Biochemist: What is the target, and where on it does the binder sit?

Structural biologist: It is a protein from the Parcubacteria group of bacteria, annotated as a lactamase, and the chain shown may be only one domain of it. The binder is a nanobody, a single antibody domain that makes most of its contacts through three loops, CDR1 to CDR3.

Biochemist: These are the two chains, each numbered straight along the sequence rather than by an antibody scheme.
Target: MIITYHGGECLKFSQGDTTLVLNPHDKKSSFGGVRFGANVVAVSLHHPDFNATESITGNPFVIDTPGEYEVGEVGVRGYGILVNYDGEPRYNTIYQIHFEGINIVHLGALQDVDIDPKILGEFGDIDILILPIGGGDVLQVPAAAKLATKLEAHAVIPVHYDKAALTAFLKELDSAAQPLEKFTIKKKDLEALQGEVVVLSA
Starting nanobody: QVQLVESGGGLVQPGGSLRLSCVASGFTSSFYMLNWFRQAPGKEREFVAGVVTFDDETYYADSVKGRFTVSRDDAKNTVYLQMNSLKPEDTGVYYCKRTDYPQNIDLWGQGTQVTVSS

This is the structural model for those sequences.
């Protein structure tokens, strides 16, 4: 599986003929627009920072609500949490994704470290945790670092940050991670990792 | 064709009550979020209260908590804002905003005026 980061909370996952995109940002967003092909698009939040599904080619299956979905080889579970984002309450979806035997959890626009225990109980053994760290309307660095440690994921991918937040997050987790252009991984290689911070360059 | 229409605004004395209605037409989804906002003259629009239908959760701004209540009548495709113990600072134009899933589209109503004055 190949993983790339495109700023904001936007990630692309690919294996063979299957491509999944999370949280494509719109041209109107401060993150700017993106343009990709995909089979599946998942949207955590109804906001231009997350929901530019119209810029995704290939007639993707769009997931933008909590629930359970099976699209080809991609399994998706969504869990809804109220957040305050860009001046108003919005419904954030945490996504749990099963792809290539890998269990991926993307927290979306989470802003509070206290996740409902019923939702936490559904995650199981997390291979890849994706979480916002940039503060403001999302988790701040101390809370994000605490949550990343608590969840005991094999790999941790920070998203939704500026340079200062990234530097502070790496320091908080005592990580020497260097930016990668892509993360190429198999399930077996992840099982050997414990709390490995993976920084993807946009 | 989709529409949101607010009604129930008016002039009321401090301590009084009003019930606002947000009537939706042309919507087919049972999965939505509806937020009430208000805007006083010369001020920015602010969140007041809302509901999300996925888990039937209601939520409120601190300034209105305990005084305002959101409710639904699905048969009438209507969301209500019951406003009790009204204060002069509650004066403004009240708007409803509805977000339907999975369409990812927001719609605003035109607003209804609430004036709290002796």
């Amino acid at each position: 599986m190949i993983i790339t980061y495109h700023g904001g909370e936007c990630l692309k996952f690919s294996q063979g003929d299957t491509t999944l995109v999370l949280n494509p940002h719109d041209k109107k967003s401060s993150f700017g627009g993106v343009r990709f092909g995909a089979n599946v698009v998942a949207v955590s939040l109804h906001h231009p920072d997350f929901n530019a599904t119209e810029s995704i080619t290939g007639n993707p299956f769009v997931i933008d609500t909590p629930g359970e979905y099976e699209v080809g080889e991609v399994g998706v579970r969504g869990y809804g949490i109220l957040v305050n984002y860009d001046g108003e309450p919005r419904y954030n979806t945490i996504y749990q994704i099963h792809f290539e035997g890998i269990n991926i959890v993307h927290l979306g626009a989470l802003q509070d470290v206290d996740i409902d225990p019923k939702i936490l109980g559904e995650f199981g053994d997390i291979d890849i945790l994706i979480l916002p760290i940039g503060g403001g309307d999302v988790l701040q660095v101390p809370a994000a670092a605490k949550l990343a440690t608590k969840l005991e994921a094999h790999a941790v991918i920070p998203v939704h940050y500026d340079k200062a937040a990234l530097t502070a997050f790496l320091k908080e987790l005592d990580s020497a991670a260097q930016p990668l252009e892509k993360f190429t991984i198999k399930k077996k290689d992840l099982e050997a990792l414990q709390g490995e911070v993976v920084v993807l360059s946009a | 064709q989709v529409q949101l229409v607010e009604s129930g605004g008016g002039l009321v004395q401090p301590g009084g009550s009003l019930r606002l209605s947000c009537v939706a037409s042309g919507f087919t989804s049972s999965f939505y979020m509806l937020n009430w906002f208000r805007q006083a003259p010369g001020k920015e629009r602010e969140f007041v209260a809302g509901v999300v239908t996925f888990d039937d959760e209601t939520y409120y701004a601190d300034s209105v908590k305990g005084r305002f209540t959101v409710s639904r009548d699905d048969a009438k495709n209507t969301v209500y804002l019951q406003m009790n113990s009204l204060k002069p600072e509650d004066t403004g134009v009240y708007y409803c905003k509805r977000t339907d899933y999975p369409q990812n589209i927001d719609l605003w109503g035109q607003g209804t005026q609430v004036t709290v004055s002796s």

Structural biologist: The site joins two kinds of surface. Target strands supply P66, L82, E88, P89, R90 and Y91, a mostly greasy stretch with a charged pair in it. Target loops supply H46, N51, D64 and T65, which are more polar. The structures here are computer models, and every statement about binding is a forecast drawn from them, not a measurement.

Biochemist: The starting nanobody is the first baseline. Trial 1 joins V52→K in CDR2 with Y101→F in CDR3: keep or toss, binding-wise?

Structural biologist: Toss; predicted binding worsens by a large margin, and the baseline stays. V52 rests against the target's Y91. K52 still reaches Y91 and adds L82, while F101 keeps the contact Y101 had with target T65. The binder's D55, however, loses its hydrogen bond to Y91. A likely factor is the lysine's charge, placed among greasy neighbours, though the pair can't be separated.

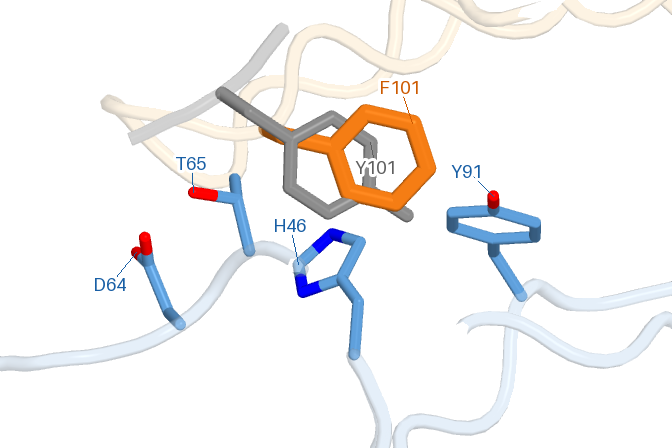
Close-up of Y101→F in trial 1, with the old side chain in gray, the new one in orange, and target residues H46, D64, T65 and Y91 in blue. These views use one predicted model apiece and draw its polar contacts as dashes; a bond that most other predictions lack is treated as absent in the text.

Biochemist: Trial 2 is D55→P, in CDR2. What does it do to binding?

Structural biologist: It weakens binding, the model predicts, so the baseline is unchanged. D55 hydrogen-bonds to the target's Y91; P55 only lies against that ring. Around it, the binder's F54 gives up its side-chain contacts with T65 and Y91, keeping a backbone hydrogen bond to Y91, and F31 moves onto T65. Proline's side chain can't hydrogen-bond, which probably explains part of the loss.

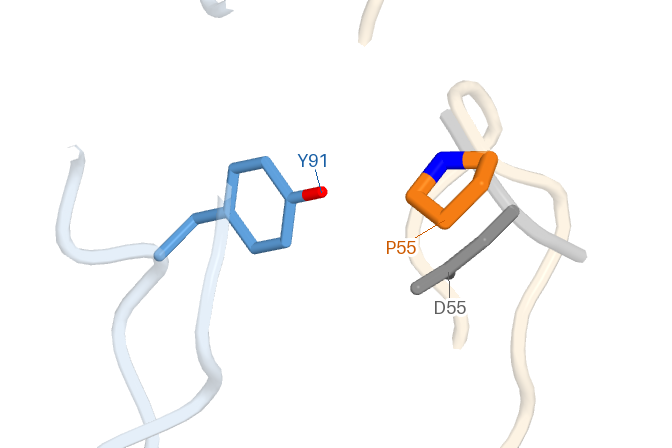
Close-up of D55→P in trial 2, with target residue Y91.

Biochemist: Trial 3 takes two CDR3 replacements, K97→R and P102→I. What do they do to the binder's affinity for the target?

Structural biologist: They lower it, and the predicted drop is large; the baseline holds. K97 forms a salt bridge with the target's E88 and lies along it, despite having the like-charged R90 nearby. R97 keeps the salt bridge but loses the close packing. P102 only grazes target D64, and I102 doesn't touch the target. The binder's N104 also loses its backbone hydrogen bond to H46. Positive charge is retained at 97, so charge alone doesn't explain the result.

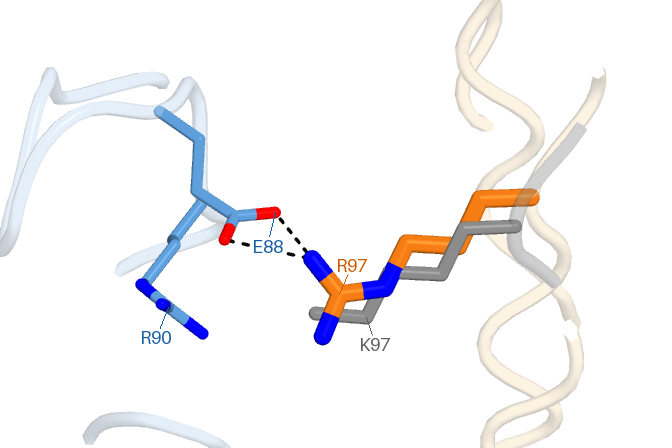
Close-up of K97→R in trial 3, with target residues E88 and R90.

Biochemist: Trial 4 swaps polarity in both directions: M33→S in CDR1 and N104→L in CDR3. Does the variant still hold onto the target as well as before?

Structural biologist: No, it is predicted to hold on far less well, and the baseline remains. M33 covers the target's P89, R90 and Y91, while N104 hydrogen-bonds to H46 and N51. With S33 and L104, the model gives no placement worth trusting, so new contacts can't be read. The inference is that a small polar serine covers less greasy surface and leucine can't replace asparagine's hydrogen bonds. Their shares remain unknown.

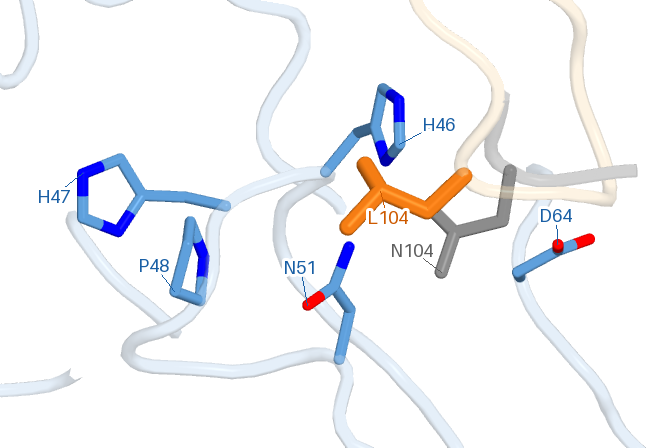
Close-up of N104→L in trial 4, the variant laid onto the earlier design's pose, with target residues H46, H47, P48, N51 and D64.

Biochemist: Trial 5 stays in CDR3 with P102→S and D106→Y. Keep or toss, binding-wise?

Structural biologist: Toss; binding is predicted to worsen, and the baseline stands. D106 hydrogen-bonds to the target's H46. Y106 appears to do more, lying against H46 and hydrogen-bonding to its backbone and to N51. Yet N104's backbone bond to H46 disappears, and S102 loses P102's slight touch on D64. The contacts don't settle why the sum is worse.

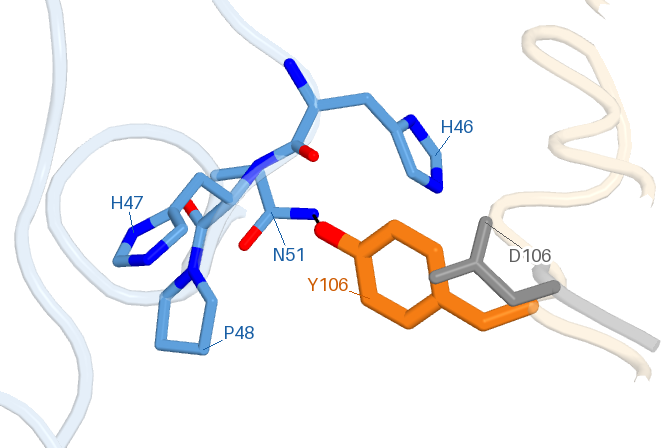
Close-up of D106→Y in trial 5, with target residues H46, H47, P48 and N51.

Biochemist: Trial 6 pairs N104→Q with D106→N, again in CDR3. What does that do to binding?

Structural biologist: Nothing notable; predicted binding holds steady, and the baseline is kept. Q104 still hydrogen-bonds to the target's H46 and N51 and adds D64, though it loses the backbone bond to H46. N106 no longer reaches H46. Glutamine has the same amide group as asparagine on a longer chain, which may be why the polar contacts persist.

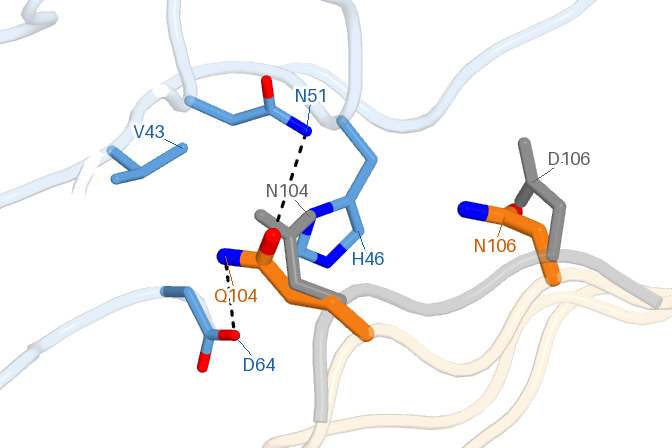
Close-up of N104→Q and D106→N in trial 6, with target residues V43, H46, N51 and D64.

Biochemist: Trial 7 puts L34→V in CDR1 together with Y101→W in CDR3. What happens to the binder's affinity for the target?

Structural biologist: The pair raises it, by prediction, and becomes the new baseline. Y101 touches only the target's T65. W101 spreads over D64, T65 and Y91, and its side chain hydrogen-bonds to the backbone of D64. Tryptophan's larger aromatic surface is a plausible reason. Residue 34 has no target contact before or after, but its share isn't isolated.

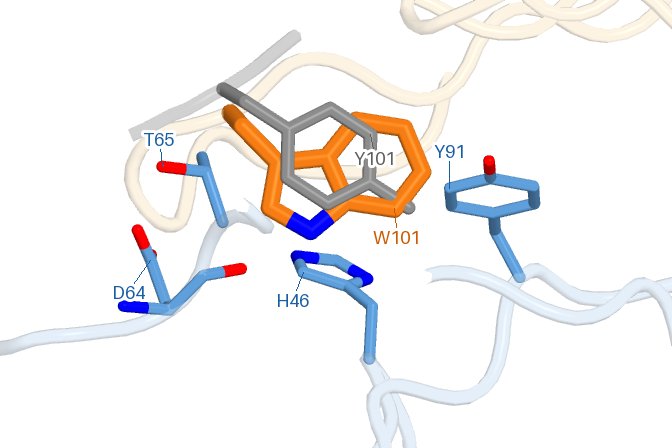
Close-up of Y101→W in trial 7, with target residues H46, D64, T65 and Y91.

Biochemist: Trial 8 is E57→L, in CDR2. Does this variant still hold onto the target as well as before?

Structural biologist: Yes, and even better, according to the model, so L57 joins the baseline. E57 makes only marginal contact with the target's L82, whereas L57 sits firmly against it. Exchanging a charged side chain for a greasy one beside a leucine is the likely benefit, and here no second replacement blurs the reading.

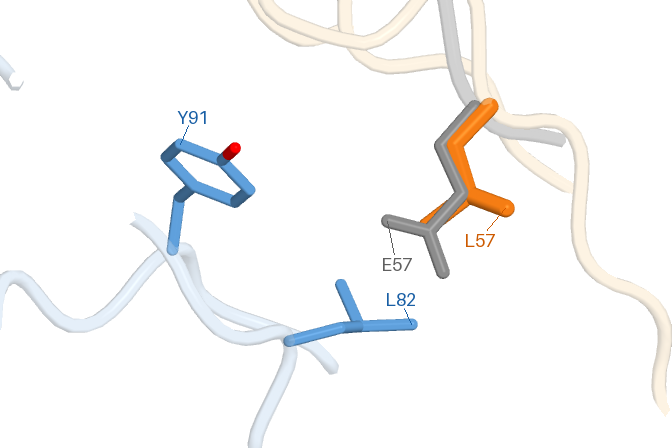
Close-up of E57→L in trial 8, with target residues L82 and Y91.

Biochemist: Trial 9 combines N35→M in CDR1 with P102→N in CDR3. Keep or toss, binding-wise?

Structural biologist: Toss; predicted binding worsens greatly, and the baseline is retained. N35 lies against the target's P89 and hydrogen-bonds to its backbone. With M35 and N102 in place, the modelled complex is too uncertain to read contacts from. Methionine can't supply asparagine's hydrogen bond, which may matter, but N102 came along too.

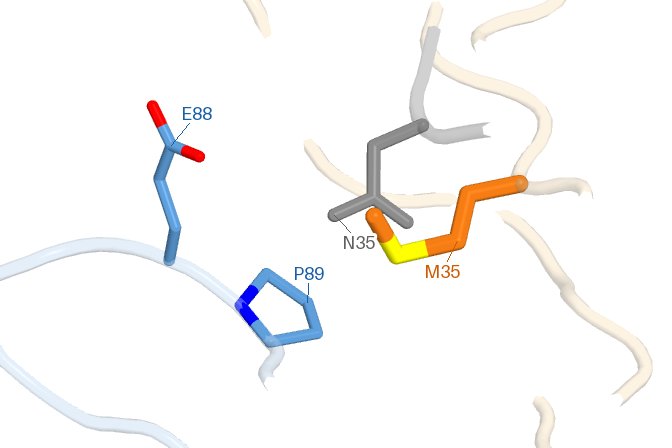
Close-up of N35→M in trial 9, with target residues E88 and P89.

Biochemist: Trial 10 returns to 35 with N35→W and adds W101→Q in CDR3. What does the pair do to binding?

Structural biologist: It weakens binding severely in the prediction, leaving the baseline as it was. Again the model can't place the complex reliably. At stake are N35's contacts with the target's P89 and W101's with D64, T65 and Y91. Tryptophan is far bulkier than asparagine, and glutamine lacks an aromatic ring; either change could hurt, and the trial doesn't say which does.

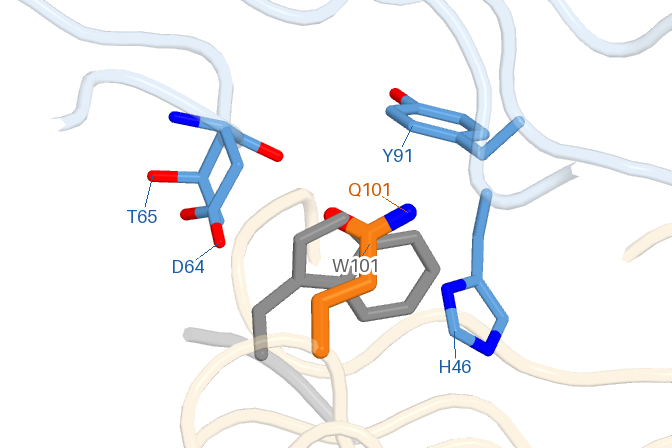
Close-up of W101→Q in trial 10, with target residues H46, D64, T65 and Y91.

Biochemist: Trial 11 has F54→Y in CDR2 and N104→D in CDR3. What do they do to the binder's affinity for the target?

Structural biologist: Nothing meaningful; affinity is predicted to hold steady, and the baseline doesn't change. Y54 still covers the target's P66 and Y91 but leaves T65. D104 keeps its hydrogen bond and packing with H46 and gains a hydrogen bond to N51. Both replacements preserve the general character of the side chain, aromatic at 54 and polar at 104, which may be why little shifts.

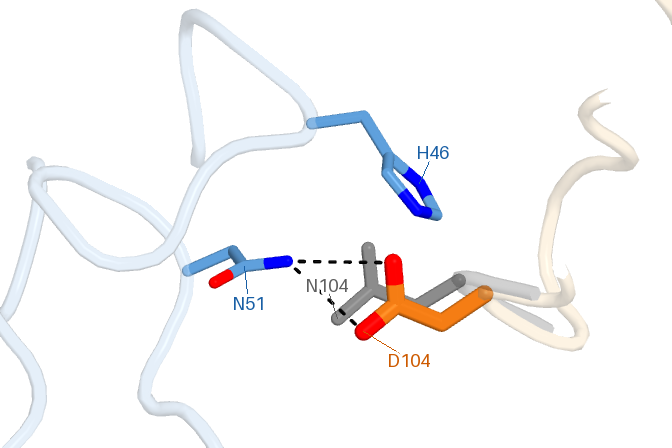
Close-up of N104→D in trial 11, with target residues H46 and N51.

Biochemist: Trial 12 takes F31→N in CDR1 and P102→E in CDR3. Does the variant still hold onto the target as well as before?

Structural biologist: Yes, and even better, by the model's estimate, so both replacements enter the baseline. The contacts don't explain it: F31 has none, and N31 just brushes the target's T65, while P102's faint touch on D64 is gone with E102. Nor can the gain be assigned to one of the two.

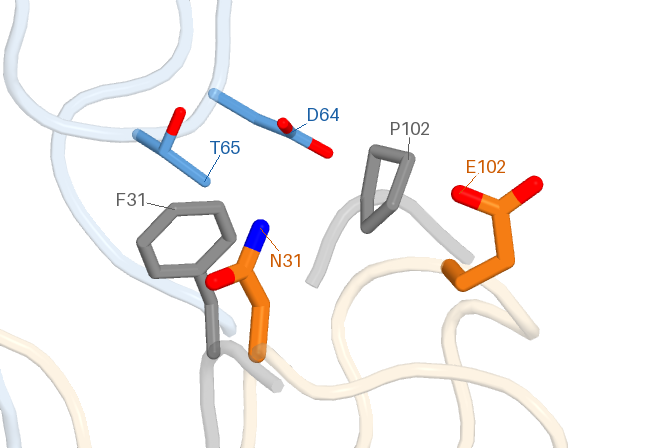
Close-up of F31→N and P102→E in trial 12, with target residues D64 and T65.

Biochemist: Trial 13 is V52→E alone, in CDR2. Keep or toss, binding-wise?

Structural biologist: Toss; binding is predicted to worsen sharply, and the baseline stays put. V52 rests on the target's Y91, and with E52 the model finds no dependable arrangement. A negative charge is probably a poor substitute for a small greasy side chain against that ring. Lysine, the opposite charge, also appeared in a much weaker variant, though with a companion.

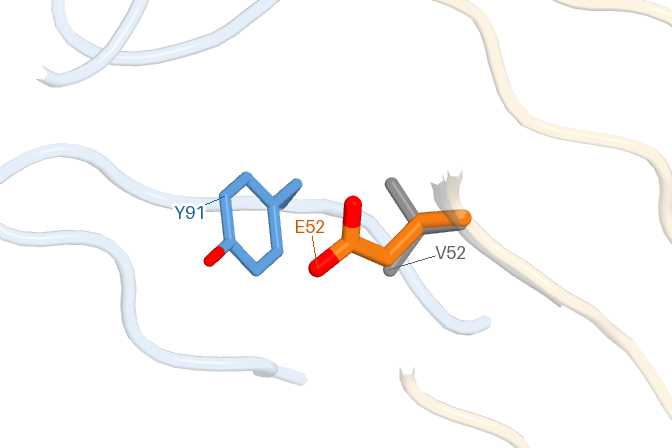
Close-up of V52→E in trial 13, the variant laid onto the earlier design's pose, with target residue Y91.

Biochemist: Trial 14 is D106→L, in CDR3. What does it do to binding?

Structural biologist: It weakens binding, the prediction says, and the baseline carries on. In this baseline D106 has only a marginal contact with the target's H46, and L106 has none. So small a loss doesn't fully account for the drop.

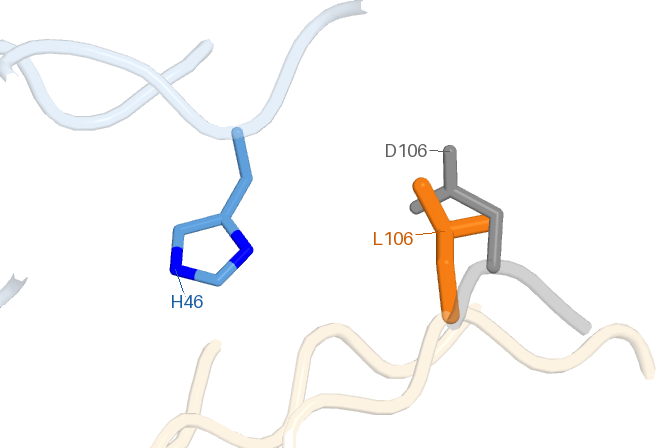
Close-up of D106→L in trial 14, with target residue H46.

Biochemist: Trial 15 revisits CDR2 with D55→N. What does that do to the binder's affinity for the target?

Structural biologist: Nothing meaningful; predicted affinity holds steady, and D55 stays in the baseline. N55 keeps the hydrogen bond to the target's Y91. Set beside proline's weaker showing, this suggests that the hydrogen bond counts for more than the negative charge.

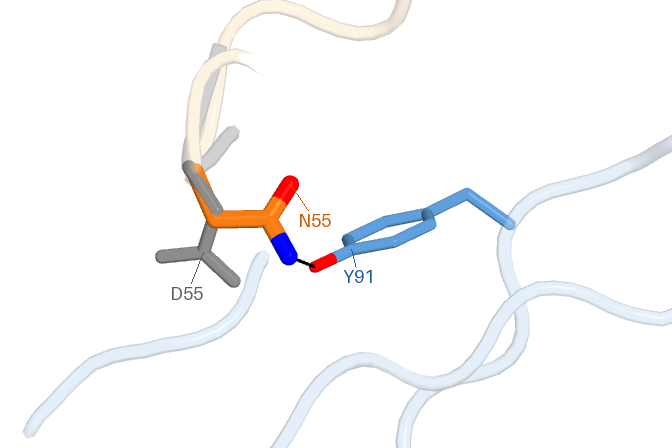
Close-up of D55→N in trial 15, with target residue Y91.

Biochemist: Trial 16 pairs Y59→F in CDR2 with N104→T in CDR3. Does the variant still hold onto the target as well as before?

Structural biologist: No, it is expected to hold on less well, and the baseline is kept. F59 still lies against the target's L82 and P89, as Y59 does. T104 loses both the hydrogen bond and the packing with H46, and the binder's M33 comes away from Y91. Threonine's shorter side chain may not reach H46, but losing Y59's hydroxyl could also contribute.

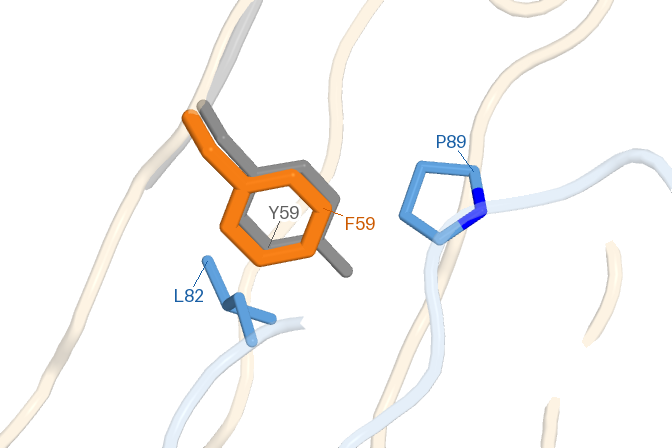
Close-up of Y59→F in trial 16, with target residues L82 and P89.

Biochemist: Which design is the overall best, then?

Structural biologist: The baseline set in trial 12. It carries F31→N, L34→V, E57→L, Y101→W and P102→E, and it is predicted to bind far better than the starting nanobody.
Final nanobody: QVQLVESGGGLVQPGGSLRLSCVASGFTSSNYMVNWFRQAPGKEREFVAGVVTFDDLTYYADSVKGRFTVSRDDAKNTVYLQMNSLKPEDTGVYYCKRTDWEQNIDLWGQGTQVTVSS

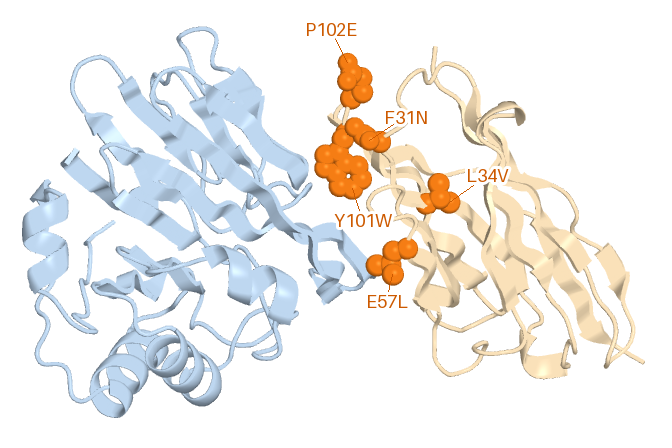
The whole final complex, with the target in pale blue, the binder in pale orange, and the side chains that differ from the start as orange spheres.

Biochemist: What does this target want from a binder?

Structural biologist: The predictions favor greasy side chains over the strands. That means a small, uncharged one at 52 against the target's Y91, leucine at 57 against L82, and an aromatic at 54 over P66 and Y91. M33 and Y59 are best kept, though their replacements were only tried in pairs. At 101, tryptophan looks best for reaching D64, T65 and Y91, with the caveat that it arrived alongside L34→V.

Polar groups belong at particular points. Position 55 needs a side chain that hydrogen-bonds to Y91, and aspartate or asparagine will do. Position 104 favors asparagine, glutamine or aspartate facing H46; leucine and threonine both sit in weaker variants. Keep N35 for P89 and K97 for E88, again with the doubt that comes from paired trials. D106 is safer left alone, since leucine by itself is predicted to hurt, for reasons the contacts leave open.

What to avoid is charge at 52, proline at 55, and bulky or greasy replacements at 35. Glutamate at 102 is worth keeping together with N31, but as an unexplained gain, not a rule.